# Nanobody substitutions at the interface with a DUF1643 domain-containing protein

Target, a DUF1643 domain-containing protein (possibly one domain of it): MVRDRDTDASKGGDASKGGDTEPGRPDLVTRSHVKDGAPSTAVYSPCDGYRYSLTRTWDTGAGRLLYIMLNPSKATEVQNDPTVERCERRARALGFGAFRVTNIFAWRETDPKALRKAPFPTGPDNDAAIAEGLAWADTVIAGWGAHGAHLDRGAQVAALLRASGHEIHHLGLTKDGHPRHPLYIAYAQAPVIWDFSGN

Starting nanobody (VHH): QWQLVESGGGLVQAGGSLRLSCTASGFDISDYTLGWYRQTAGNEREWVAFIINADFITYADSVKGRFTISRDNAKNTVYLQMNSLKPEDTAVYYCAATDLETIERSWGQGTPVTVSS

Predicted structure:
């Protein structure tokens, strides 16, 4: 869902897409940092309200893990929050050399209840960021949790993932079929293939 | 004491097969992600395959469909079955174990594989 297209030129949906040397979002802001020896990048909207991706690489010779989470909180290319710390440690424990976090909503917000009040939580470039992540990754883990029910967005992304043909994993499903958020899930929990055929 | 030992490397003709083994001593592999990497002269090690358990096995695109990783925790061993070998598969193959709690990776000594055209 994109609600911010009428009047705000700084969030313009008219940014160039595809056909350029970088994926066609030339007004997005990429920030870089080396965190504990690991090159890190994150992609933001010009208004700084959206974070579309966060990537960290510590071993270019190993596989790449994409997480698709609920929404960004405080983590950046410089620092982790508790969720991204778990994501990074899990990626390392599973033998990957890099992770990328994308989200079903790109709006930066710590409180899921406040996220529900945000007028444009998805972000205009978010579906493109997810697609770029799918192409980049060797393995994909969905983990957006039950709050993904908001605006039917979890179901929209699940349909996109099913149509993509990529093999998608999760770390367990909630009672209502949402892929569990990785916070508090043991690192020893193996990712499980998400079987969309039962729907 | 605490080590990983690869075996099964050698010289093979293109189109042939080899089975690599990596046996751990001094620790139990059941608490580890296990993988195979390879390295050609002048290049960084590159991932080939890794496995945590029956539900999670991954392969590099260059080997998918040709190589199969498996583990036998009772024998403390990880395997790499390499079929349809190509000259581009020539490398030193390393087994690796990543501790699920500490995330530290331990390496074997490597076993050379040469695929002649």

The target site comprised a helical stretch (Arg89, Arg92, Ala93, Leu94), the following Gly95 and Phe96, and the Asp59–Gly63 and Tyr187–Pro191 loops, together with Asp138, Thr139 and His169. The starting nanobody met the helix mainly with CDR1 and CDR3, the Phe96 region with CDR2, and the Asp59–Gly63 loop with its framework.

Numbering is sequential along each chain and follows no antibody scheme. All structures and effects on binding were computational judgments from predicted interfaces, not measurements.

## 1. p.Asp55Ile + p.Thr98Asp

Binder Asp55 in CDR2 grazed target His169, while Thr98 in CDR3 rested against target Ala93. This candidate's affinity was estimated to be far lower than that of the starting design.

No reliable pose emerged. Burying a carboxylate against the helix may have been costly, although neither substitution was tried alone.

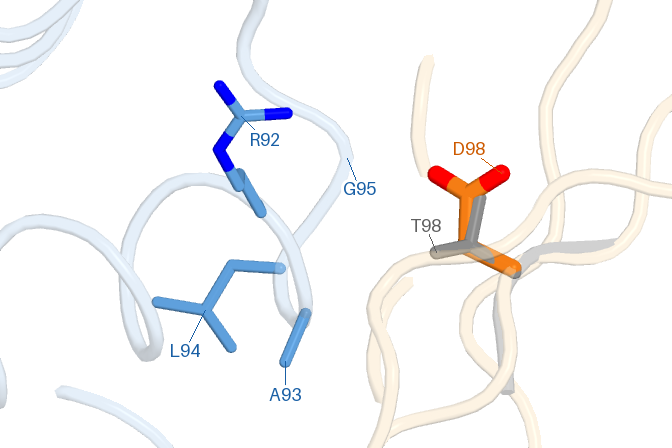
The p.Thr98Asp substitution overlaid on the earlier pose, with the old side chain gray, the new one orange and target Arg92, Ala93, Leu94 and Gly95 blue. Only one of the repeated predictions is pictured each time, with dashes for its possible hydrogen bonds; the text follows the consensus of the predictions, so the two can differ.

## 2. p.Phe50Trp + p.Ile103Leu

Binder Phe50 in CDR2 lay against target Gly95 and Phe96, and Ile103 in CDR3 against target Arg92 and Ala93. Predicted affinity sank far below that of the starting design.

The nanobody could not be placed with confidence. The larger indole may have crowded the target, or leucine's different branching may have fitted the helix poorly.

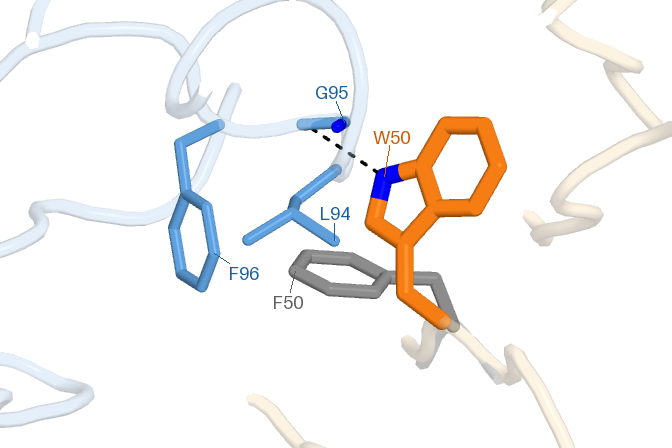
The p.Phe50Trp substitution beside target Leu94, Gly95 and Phe96.

## 3. p.Phe50Val + p.Asp99His

Binder Phe50 covered target Gly95 and Phe96, while Asp99 in CDR3 only brushed target Ala93. With both substitutions, the complex was predicted to be much more stable, and this became the best design so far.

Val50 lightly touched target Leu94 and Gly95, and His99 had no lasting target contact. Less bulk at position 50 may have eased the fit, and losing a negative charge at 99 may also have mattered. This candidate could not separate the two.

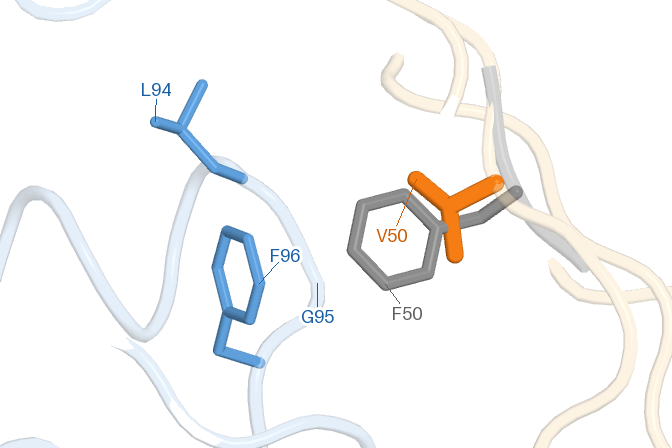
The p.Phe50Val substitution beside target Leu94, Gly95 and Phe96.

## 4. p.Phe56Glu

Binder Phe56 in CDR2 nestled among target Phe96, Thr139, His169 and Pro191. If tested, the candidate was expected to come out far behind the best design so far.

It had no dependable pose. A charged carboxylate, which is costly to strip of water, was probably a poor replacement for a phenyl ring in this ring-lined patch.

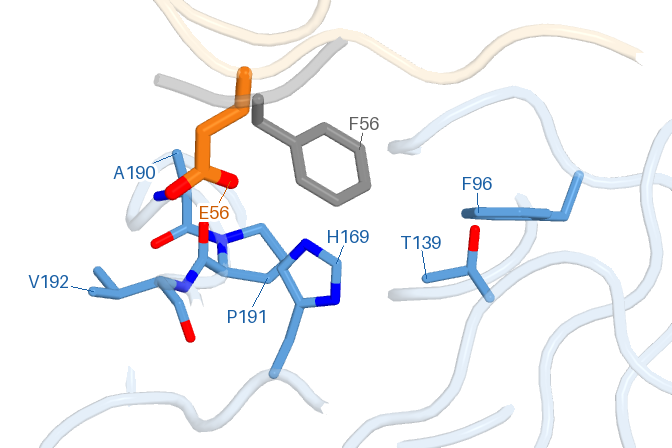
The p.Phe56Glu substitution overlaid on the earlier pose, near target Phe96, Thr139, His169 and Pro191.

## 5. p.Thr58His

Binder Thr58 in CDR2 made only glancing contact with target Phe96 and Thr139. The candidate's affinity was estimated to be much lower than that of the best design so far.

His58 pressed against target Phe96 and Asp138 and hydrogen-bonded to Thr139. However, binder Trp47 lost its packing with target Asp138, and binder Arg105 lost its salt bridge to target Asp59. The rigid ring may have made its contacts at the expense of the surrounding fit.

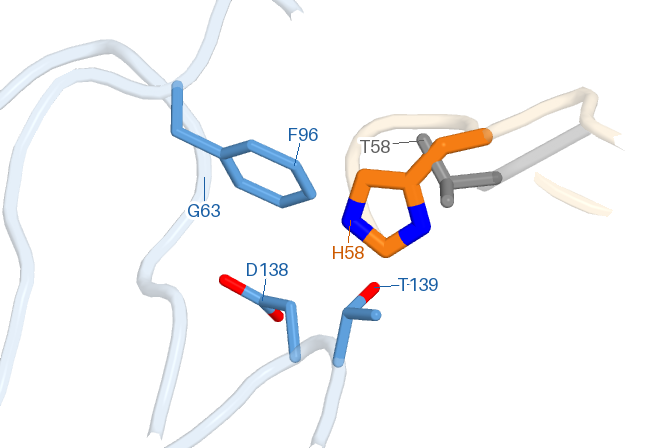
The p.Thr58His substitution near target Gly63, Phe96, Asp138 and Thr139.

## 6. p.Phe56Ile + p.Thr98Ile

Binder Phe56 contacted target Phe96, Thr139, His169 and Pro191, and binder Thr98 sat on target Ala93. Modelled affinity fell far below that of the best design so far.

No convincing binding arrangement was found. Branched isoleucine may have failed to replace the flat ring at 56, or been too large at 98.

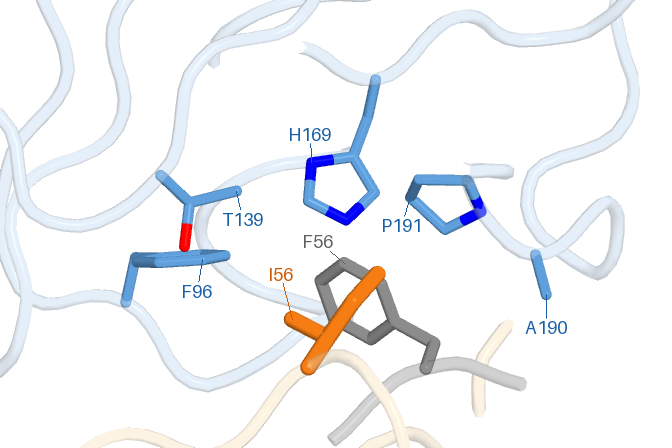
The p.Phe56Ile substitution among target Phe96, Thr139, His169 and Pro191.

## 7. p.Thr58Arg

The short side chain of binder Thr58 scarcely reached target Phe96 and Thr139. With arginine there, the complex was predicted to be more stable, and the substitution was carried forward alongside Val50 and His99.

Arg58 hydrogen-bonded to target Thr139 and the Asp138 backbone, and formed a salt bridge with target Glu167. Its reach and positive charge probably suited this acidic edge. The bridge from binder Arg105 to target Asp59 disappeared here too, so that loss alone was unlikely to explain the histidine result.

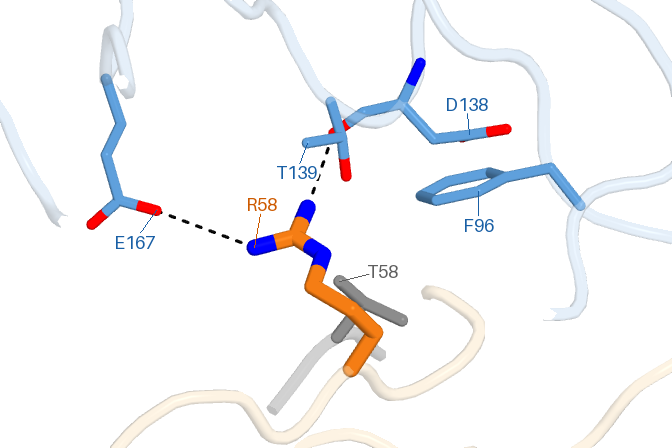
The p.Thr58Arg substitution near target Phe96, Asp138, Thr139 and Glu167.

## 8. p.Val50Phe

This substitution restored the original ring in place of binder Val50, which by then just skimmed target Leu94. In a test, the candidate was expected to finish behind the best design so far.

Phe50 lay against target Leu94, Gly95 and Phe96, so more contact did not mean a better prediction. The reversal isolated a benefit of valine in this background, perhaps because a small side chain let the neighboring interface settle.

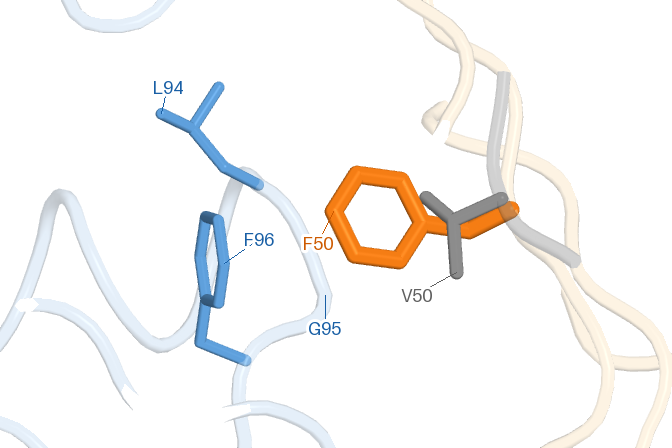
The p.Val50Phe substitution beside target Leu94, Gly95 and Phe96.

## 9. p.Phe56Met

The ring of binder Phe56 spanned target Phe96, Thr139, His169 and Pro191. Affinity with methionine was estimated to be lower than that of the best design so far.

Met56 kept only the packing with target Pro191, while binder Arg58 gained a hydrogen bond to the target Leu94 backbone. Hydrophobicity alone seemed insufficient, as the flexible chain covered less of the patch than the ring had.

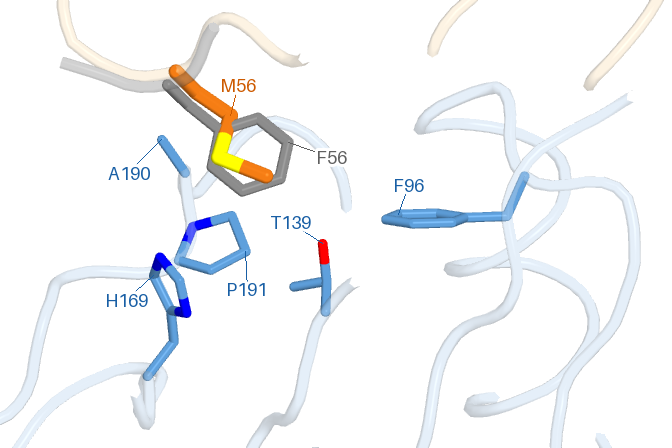
The p.Phe56Met substitution among target Phe96, Thr139, His169 and Pro191.

## 10. p.His99Leu

Binder His99 in CDR3 had only marginal contact with target Ala93. The candidate's predicted affinity dropped far below that of the best design so far.

Leu99 made no persistent target contact, and binder Asp61 came close to the like-charged target Asp138. Direct contacts at 99 did not explain so large a loss. An effect on CDR3 shape or docking angle was possible.

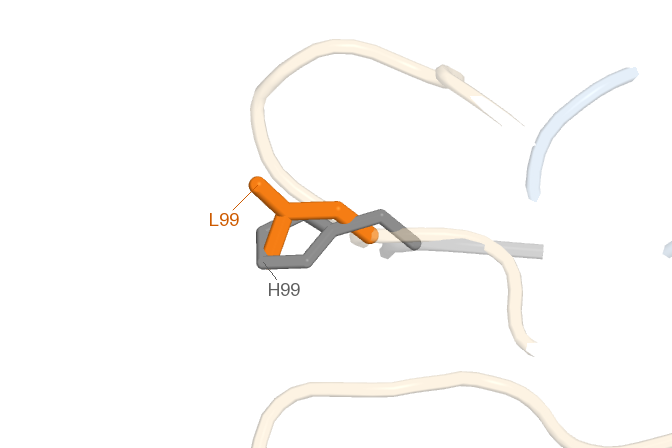
The p.His99Leu substitution, with no target residue near enough to be drawn.

## 11. p.Glu101Arg + p.Arg105Tyr

In CDR3, the backbone of binder Glu101 hydrogen-bonded to target Arg89, and binder Arg105 grazed target Asp59 and Gly95. With both substitutions, the complex was computed to be much less stable than with the best design so far.

Arg101 only brushed target Arg89 and Tyr187, and Tyr105 found no steady partner, although binder Tyr37 gained packing with target Ala62. Placing a positive charge near target Arg89 or removing one near Asp59 could each have hurt.

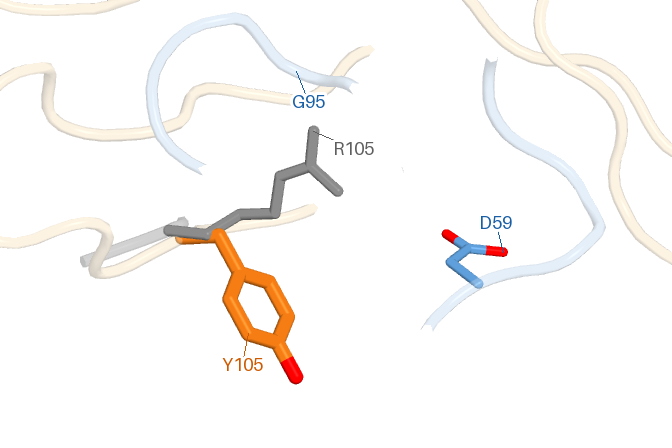
The p.Arg105Tyr substitution near target Asp59 and Gly95.

## 12. p.Arg58Asn

Binder Arg58 hydrogen-bonded to target Thr139 and the Asp138 backbone, and paired with target Glu167. If tested, the candidate was expected to trail the best design so far by a wide margin.

Asn58 retained only the bond to target Thr139. Histidine had also made that bond, which suggested that arginine's advantage came from its length and charge.

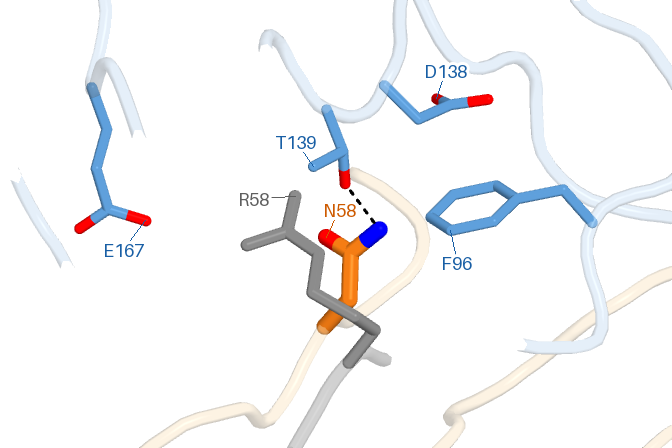
The p.Arg58Asn substitution near target Phe96, Asp138, Thr139 and Glu167.

## 13. p.Phe56Ser

Binder Phe56 occupied the patch formed by target Phe96, Thr139, His169 and Pro191. The serine candidate's affinity was estimated to be lower than that of the best design so far.

Ser56 hardly reached target Ala190 and Pro191, and binder Arg58 again gained a hydrogen bond to the target Leu94 backbone. The small polar side chain probably left the patch uncovered.

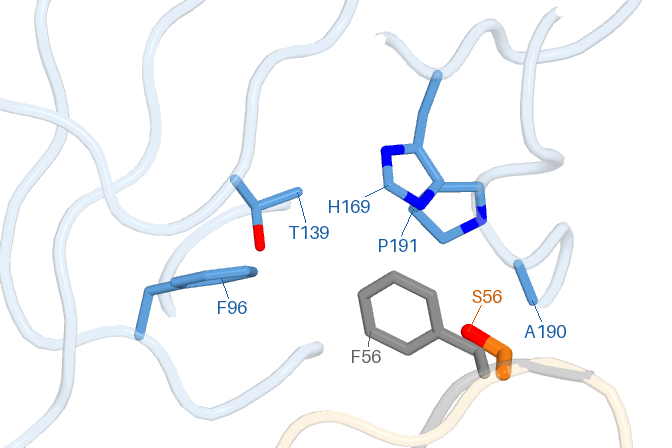
The p.Phe56Ser substitution among target Phe96, Thr139, His169, Ala190 and Pro191.

## 14. p.Ile103Tyr

Binder Ile103 lay along the target helix at Arg89, Arg92 and Ala93. Computed affinity sank far below that of the best design so far.

The pose was too uncertain to assign contacts. The long, rigid phenol may not have fitted where compact isoleucine met the helix.

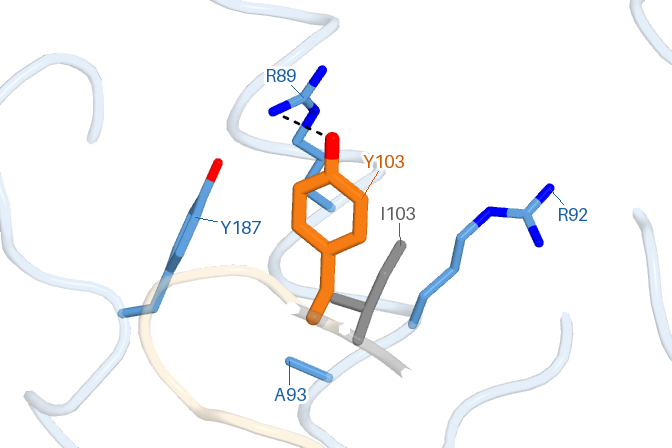
The p.Ile103Tyr substitution near target Arg89, Arg92, Ala93 and Tyr187.

## 15. p.Ile52Leu

Binder Ile52 in CDR2 rested against target Leu94 and Ala190. With leucine there, the complex was predicted to be more stable than with the best design so far, and the substitution was kept.

Leu52 touched the same residues. Elsewhere, binder Leu100 regained packing with target Ala93, and binder Arg105 recovered its salt bridge to target Asp59. Moving the side chain's branch point may have let CDR3 seat better.

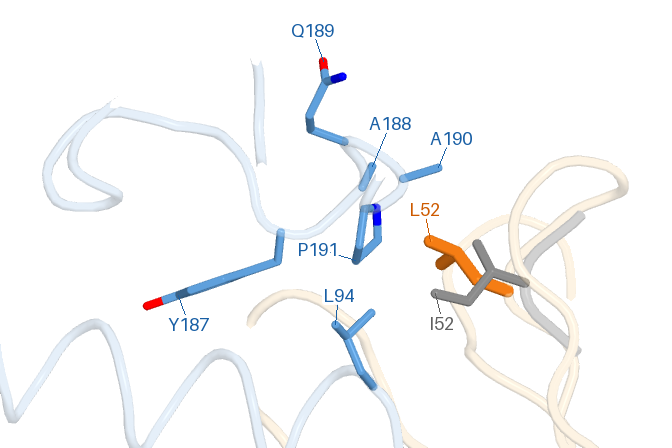
The p.Ile52Leu substitution near target Leu94 and the Tyr187–Pro191 loop.

## The final design and what the target favored

The best design overall carried p.Phe50Val + p.Ile52Leu + p.Thr58Arg + p.Asp99His. It was predicted to bind far better than the starting nanobody, with a confidently modelled interface.

Final sequence: QWQLVESGGGLVQAGGSLRLSCTASGFDISDYTLGWYRQTAGNEREWVAVILNADFIRYADSVKGRFTISRDNAKNTVYLQMNSLKPEDTAVYYCAATHLETIERSWGQGTPVTVSS

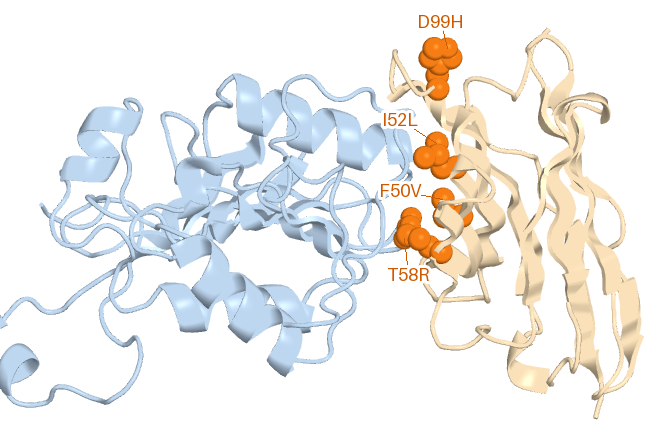
The final complex, with the target pale blue, the binder pale orange and the side chains that differ from the start as orange spheres.

In CDR2, the predictions favored small valine at 50, leucine at 52 against target Leu94 and Ala190, and phenylalanine at 56 across the target Phe96–His169–Pro191 patch. They preferred long, positive arginine at 58. In the final model, however, it packed against target Phe96 without its earlier polar contacts, leaving their importance uncertain.

In CDR3, the favored arrangement set Thr98 and the aliphatic Leu100 and Ile103 around target Ala93, with Glu101 by target Arg89 and Arg105 paired with target Asp59. Histidine was preferred to leucine at 99 despite making little contact.

Binder Thr33 hydrogen-bonded to the target Ala93 backbone, and framework Tyr37, Glu44 and Trp47 held the target Thr60–Gly63 stretch. These positions were never varied, so their preferences remained unknown.

The predictions argued against nonaromatic replacements for binder Phe56, rings at 50, shorter side chains at 58 and tyrosine at 103. Substitutions at 55, 98, 101 and 105 fared poorly but were tried only in pairs, so the case against each was weaker.